Interviewer: The target is phosphoribosylglycinamide formyltransferase from Pseudomonadota, with this sequence: MRIVVFISGRGSNLRALLEHQENYTICHVISNRHQAAGLSIAQEYRVPTTVISWHDGAKAEAQALTLLNDIKPDLIVLAGFMRVLSADFVTKFSHKIINIHPSLLPLYPGLNTHQRALNDQQIKHGATVHFVDQNLDQGHRISQCHIRIGPEDTAETLAARLLSKEHKLLTTTVDKIATGQIYWQDKHLYYNNQVITQPLVWPEI

The starting design is a 73-residue minibinder: MTEEEYIKAEAKQYIKFARHNGVKTKSELIAYFKDLVENPAFAKIVGGPDEKAREQLKKIFKKAVEIVEKEPN

Here is the predicted structure of the unmutated complex.
Amino acid sequence: MRIVVFISGRGSNLRALLEHQENYTICHVISNRHQAAGLSIAQEYRVPTTVISWHDGAKAEAQALTLLNDIKPDLIVLAGFMRVLSADFVTKFSHKIINIHPSLLPLYPGLNTHQRALNDQQIKHGATVHFVDQNLDQGHRISQCHIRIGPEDTAETLAARLLSKEHKLLTTTVDKIATGQIYWQDKHLYYNNQVITQPLVWPEI
Amino acid sequence: MTEEEYIKAEAKQYIKFARHNGVKTKSELIAYFKDLVENPAFAKIVGGPDEKAREQLKKIFKKAVEIVEKEPN
Repeated sequence: MRIVVFISGRGSNLRALLEHQENYTICHVISNRHQAAGLSIAQEYRVPTTVISWHDGAKAEAQALTLLNDIKPDLIVLAGFMRVLSADFVTKFSHKIINIHPSLLPLYPGLNTHQRALNDQQIKHGATVHFVDQNLDQGHRISQCHIRIGPEDTAETLAARLLSKEHKLLTTTVDKIATGQIYWQDKHLYYNNQVITQPLVWPEI
Repeated sequence: MTEEEYIKAEAKQYIKFARHNGVKTKSELIAYFKDLVENPAFAKIVGGPDEKAREQLKKIFKKAVEIVEKEPN
């Protein structure tokens, strides 16, 4: 399974994917920012990178499509990518785009989820892997991981503690997609040939 | 492109991203971006170790507040 990863920043989830390339290969990394530290991580693994400015979304998507039509990836993974993909773009890759989001979706779509969870005095937090559709963080959820929020947590400590679980969640989910254990068919999500209606939760994560 | 033009263009994209994620009213957007300005953990996570990149993100979120404040309701 050939994967293209989209990033905007640090690239810690990208590093986790690169470290666990058993049933998949990351063949390209696209960043909307030349300053994204994740570009150096991709180069460390000798994975090609392309920077595409997203200041004009239509132009950016046209450039991305030209590259993706050449690469022909089986899956696109959004890992800290902070730009809206158009409905036309998403439709061209129907059920081939997944995102990891640092909240228990549908809670806290968008940015700054750790601080928002703290501000609301939540006692639970987590991350979600989901399909990207034109309705954004509302696409069909695939899997989740959970952590507890302690009384001494800050947004920084919460982010750091969640991060290792995010890495395991994303790599496990991508691996199960790559092996055919997770697949989309006829408007349903399947795990081991059974329809699932709630996000998968693995005890070992 | 000047730094100011870059900051404005980035701010518009972050506003679009927030709206797409369900932050829709003017007051919600203003509160959302003000919280990002005051949250150093988010800027550190996205910008990484580079202080210049973190300060640029803060400028972008401040610009987003200004843009939203000037929009018609």

However plausible they seem, all the structures and binding effects here are computed predictions, not measurements.

Does the binder substitution Asn39Gln help, hurt or make no difference?

Designer: It is predicted to hurt badly. Asn39, in a binder loop, hydrogen-bonds to target Asn112 and rests against target Gln115. Glutamine keeps the amide but holds it one carbon farther out, and the mutant has no reliable docked position, so reach probably matters here.

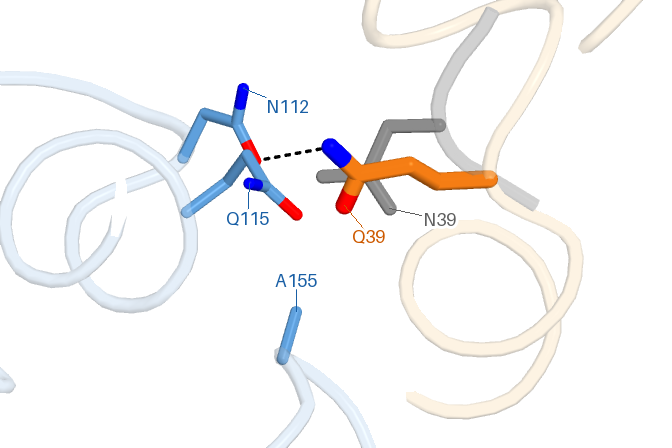
Asn39Gln near target Asn112, Gln115 and Ala155, with the old side chain gray, the new one orange and target residues blue. Each close-up shows one of several predicted models, with close polar atoms joined by dashes; the text goes by what most predictions agree on, which may be fewer bonds.

Interviewer: Does Val46Trp bring stronger binding than the working design has?

Designer: No, predicted binding weakens. Val46, in the binder's third helix, sits against target Met82. With tryptophan the binder's placement becomes uncertain, perhaps because the double ring needs more room than valine occupies.

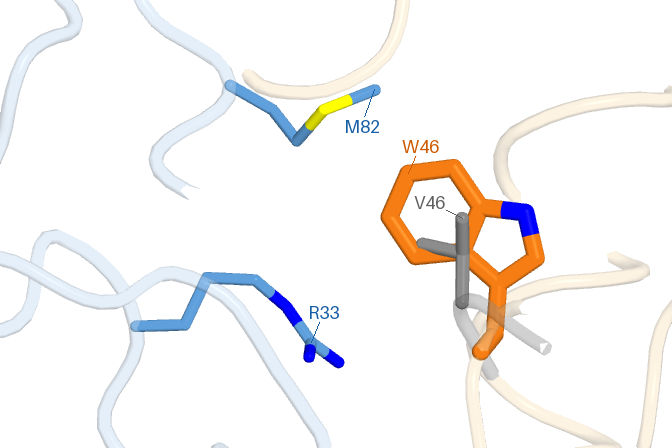
Val46Trp with target Arg33 and Met82.

Interviewer: Is binding lost, kept or gained with Glu10Tyr?

Designer: Predicted binding declines sharply. Glu10, in the binder's first helix, hydrogen-bonds to target His55, lies against it, and forms a salt bridge with target Arg83. The mutant gives no trustworthy complex, plausibly because a neutral ring cannot replace that charge pairing.

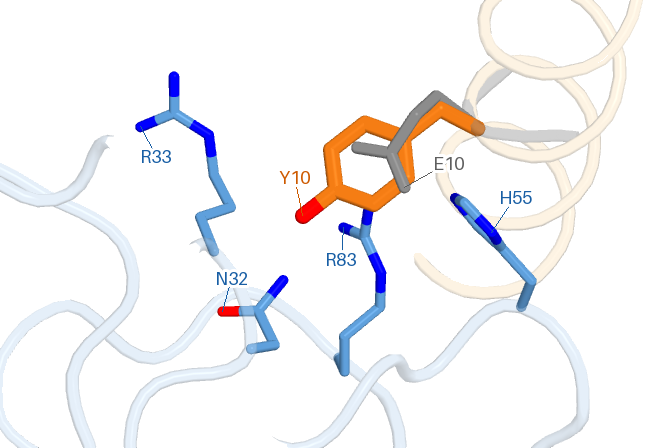
Glu10Tyr laid onto the earlier design's pose, with target Asn32, Arg33, His55 and Arg83.

Interviewer: In the model, does Lys44Arg tighten or loosen the complex?

Designer: It loosens the modelled complex greatly. Lys44, in the binder's third helix, makes a salt bridge with target Glu156. Arginine is also positive, yet no dependable binding arrangement emerges. Its broader, flat tip may fit the site poorly.

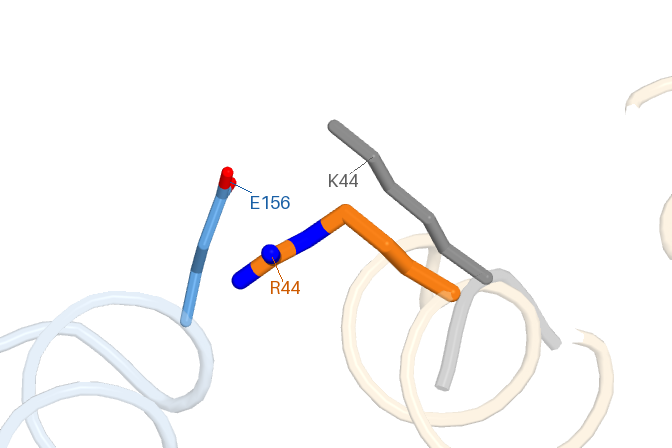
Lys44Arg with target Glu156.

Interviewer: Which way do you predict Gln13Val shifts affinity?

Designer: Downward, with a large expected drop. Gln13, in the binder's first helix, lies against target Trp54 and Arg83 and hydrogen-bonds to the backbone of target His55. The mutant cannot be placed with confidence. Valine is shorter, lacks a hydrogen-bonding side chain and suits helices less well, any of which could contribute.

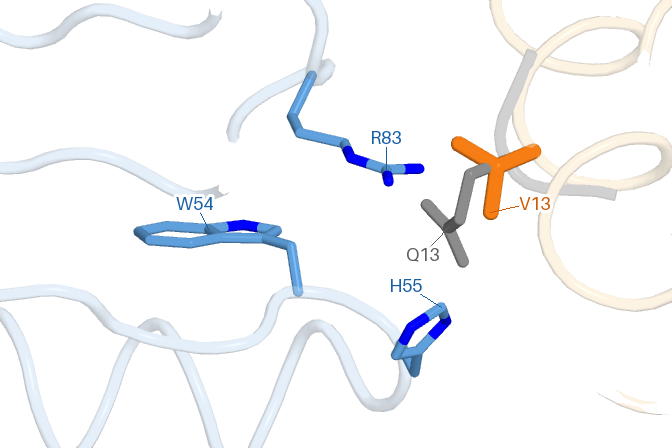
Gln13Val with target Trp54, His55 and Arg83.

Interviewer: Is Asp35Ser favorable or unfavorable for binding?

Designer: Unfavorable, by prediction. Asp35, in the binder's second helix, only grazes target Asn112 and Asn119, yet serine leaves the docking uncertain. Such light contacts don't explain the loss.

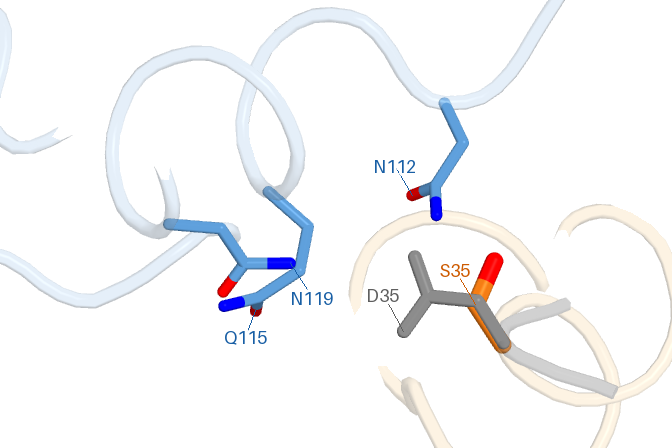
Asp35Ser laid onto the earlier design's pose, with target Asn112, Gln115 and Asn119.

Interviewer: How do you rate Tyr6Ser: helpful, harmful or neutral?

Designer: Very harmful to predicted binding. Tyr6, in the binder's first helix, leans on target His55, and with serine there is no convincing bound structure. The small side chain probably cannot replace the ring's broad packing surface.

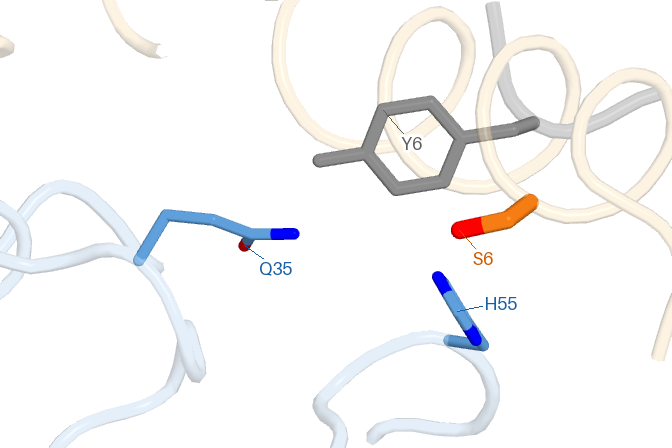
Tyr6Ser with target Gln35 and His55.

Interviewer: Does Phe42Tyr give stronger binding than the working design?

Designer: No, computed binding weakens. Phe42, in the binder's third helix, nestles against target Met82 and Leu111. The mutant's position is unresolved, and I suspect the added hydroxyl is hard to accommodate beside these nonpolar side chains.

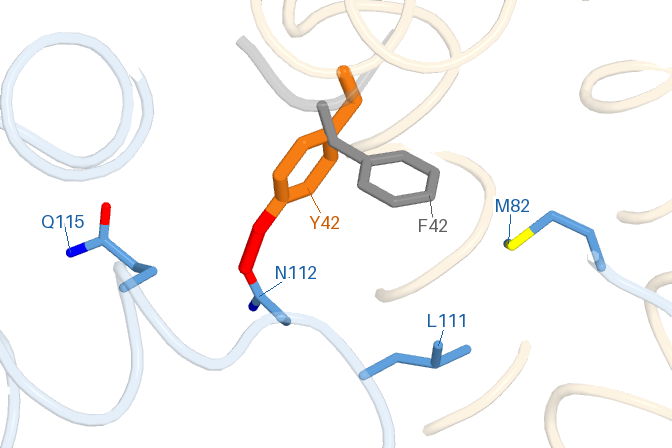
Phe42Tyr with target Met82, Leu111, Asn112 and Gln115.

Interviewer: Is binding lost, preserved or gained with Phe42Leu?

Designer: Predicted binding declines. Leucine remains hydrophobic, which should suit target Met82 and Leu111, but again no reliable complex appears. Together, the two mutants suggest that this spot prefers phenylalanine's particular size and shape.

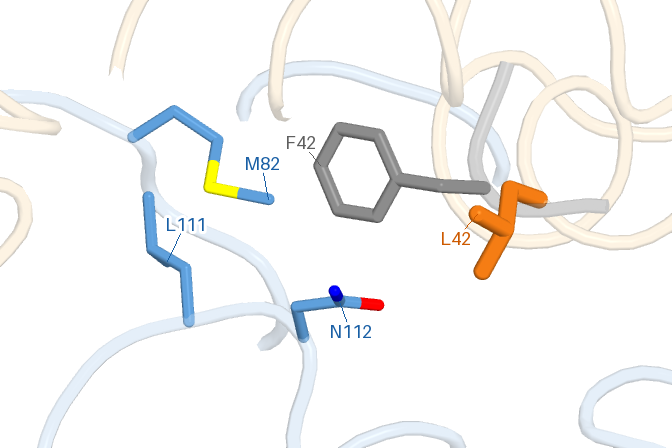
Phe42Leu with target Met82, Leu111 and Asn112.

Interviewer: Does Gly47Leu tighten or loosen the modelled complex?

Designer: It tightens the modelled complex greatly, and this mutant replaces the starting sequence as the working design. Gly47, in the binder's third helix, has no persistent target contact, and leucine only brushes target Arg10.

Elsewhere, binder Gln13 gains packing with target His55, binder Tyr14 with target Arg83, and binder Asn21 with target Leu111. Binder Tyr14 and Phe17 lose contact with target Leu111, and Phe17 also leaves target Val84. Replacing a flexible glycine may steady the helix and adjust how the binder sits, since leucine's own contact seems too light to explain the gain.

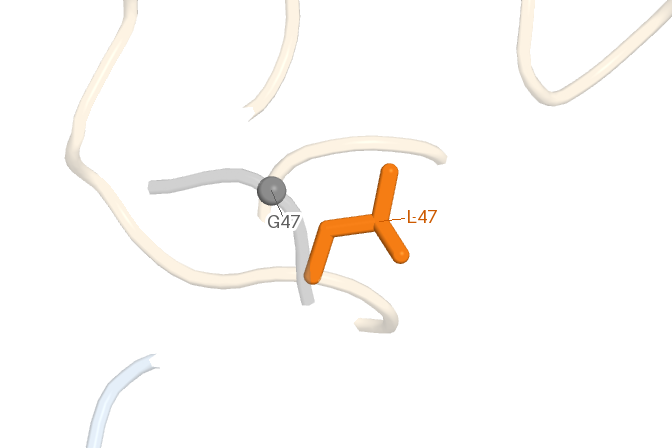
Gly47Leu, with no target residue close enough to draw.

Interviewer: In which direction does Leu57Ala move affinity?

Designer: Downward, according to the prediction. Leu57, in the binder's fourth helix, rests on target Arg33, while alanine makes no lasting contact. The packing of binder Tyr14, Phe17 and Asn21 also reverts to its starting pattern. Leucine's length may help support the new seating, and it stays.

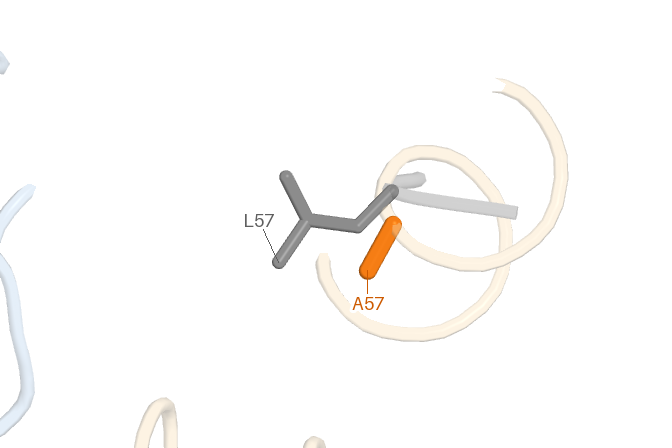
Leu57Ala, with the old binder laid onto the new pose and no target residue near enough to draw.

Interviewer: Would you call Ala41Asn favorable or unfavorable?

Designer: Unfavorable for predicted binding. Ala41, in the binder's third helix, just skims target Glu156 in the working design, whereas asparagine presses against it. The contacts give no clear reason for the decline, but more contact evidently need not mean a better design.

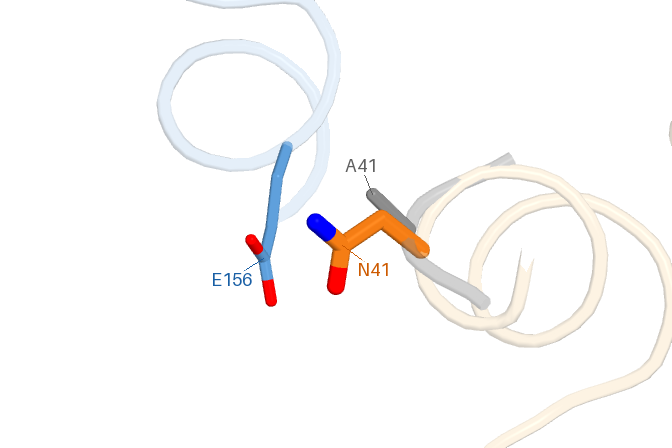
Ala41Asn with target Glu156.

Interviewer: Does Pro40Asp help, hurt or leave things level?

Designer: It helps predicted binding and joins Gly47Leu in the working design. Neither residue at this binder loop position holds a steady contact with the target. However, binder Tyr14 regains target Leu111, and binder Phe17 regains target Val84 and Leu111. Binder Asn21 loses target Leu111, and binder Ile45 loses target Glu156. Releasing proline's backbone constraint might let the aromatic residues settle better.

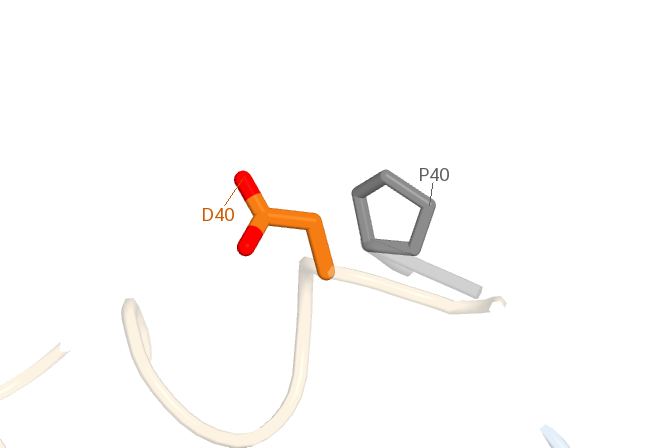
Pro40Asp, with the old binder laid onto the new pose and no target residue within drawing range.

Interviewer: Does Arg54His strengthen binding over the working design?

Designer: Yes, stronger binding is predicted, and the substitution is carried forward. Position 54, in the binder's fourth helix, makes no sustained target contact before or after. Binder Val46 picks up packing against target Met82, while binder Ile45 loses it with target Ala155. The benefit appears indirect, and its cause is unclear.

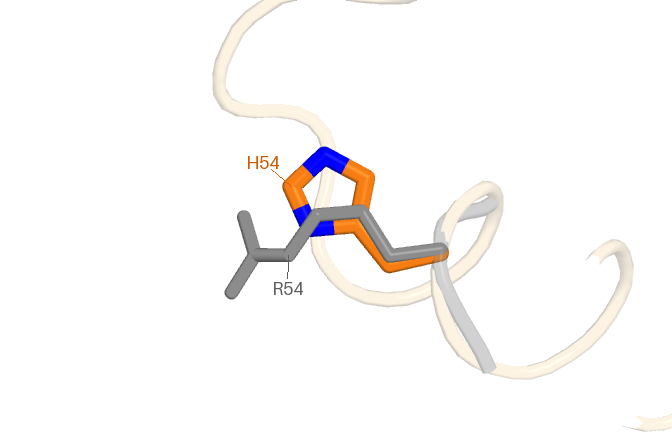
Arg54His, with no target residue close enough to show.

Interviewer: Is binding lost, kept or gained with Glu10Leu?

Designer: Computed binding falls steeply. Binder Glu10's hydrogen bond to target His55 and salt bridge with target Arg83 disappear. The binder docks differently, with the leucine against target Val84 and Ser86. As with tyrosine here, the likely lesson is that neutral bulk cannot stand in for the carboxylate.

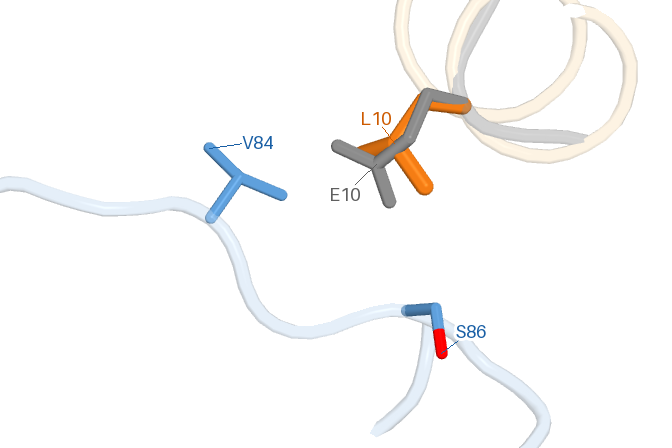
Glu10Leu, with the old binder laid onto the new pose, near target Val84 and Ser86.

Interviewer: In the model, does Gly22Lys tighten or loosen the complex?

Designer: Neither. Modelled binding is about the same, so the working design keeps glycine. Gly22, in a binder loop, lightly touches target Asp137, while lysine grazes target Pro109 and Gln138. No salt bridge appears, and trading marginal contacts seems to matter little.

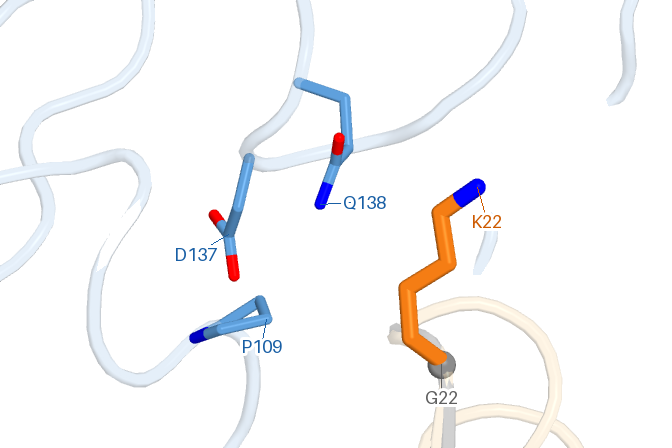
Gly22Lys with target Pro109, Asp137 and Gln138.

Interviewer: Which design comes out best overall?

Designer: Gly47Leu+Pro40Asp+Arg54His, which is predicted to bind far better than the start and has a confidently modelled interface. Its sequence is: MTEEEYIKAEAKQYIKFARHNGVKTKSELIAYFKDLVENDAFAKIVLGPDEKAHEQLKKIFKKAVEIVEKEPN

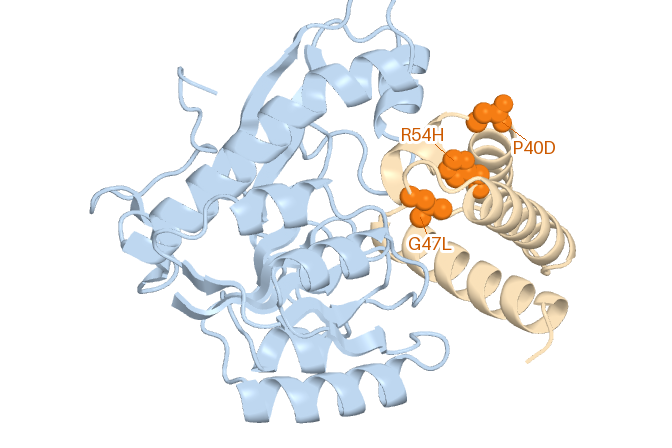
The whole final complex, with the target pale blue, the binder pale orange and side chains that differ from the start as orange spheres.

Interviewer: What does this target want from a binder?

Designer: The predictions favor precise polar contacts around a hydrophobic patch. On the binder's first helix, that means aromatic Tyr6, acidic Glu10 and the amide of Gln13 meeting target His55, with the latter two also engaging target Arg83. The rings of binder Tyr14, Phe17 and Phe42, together with compact Val46, cover the patch formed by target Met82, Val84 and Leu111. Binder Asn39 supplies a short amide for target Asn112, and binder Lys44 a positive charge for target Glu156. In the final model, the backbones of binder Ile45 and Val46 also hydrogen-bond to target Arg10.

In the binder, the predictions discourage removing the charge at 10, shrinking 6, 13, 35 or 57, and enlarging 41 or 46. Even conservative swaps at 39, 42 and 44 fare poorly. They favor keeping those side chains and adding leucine at 47, aspartate at 40 and histidine at 54, all positions with little or no direct contact with the target.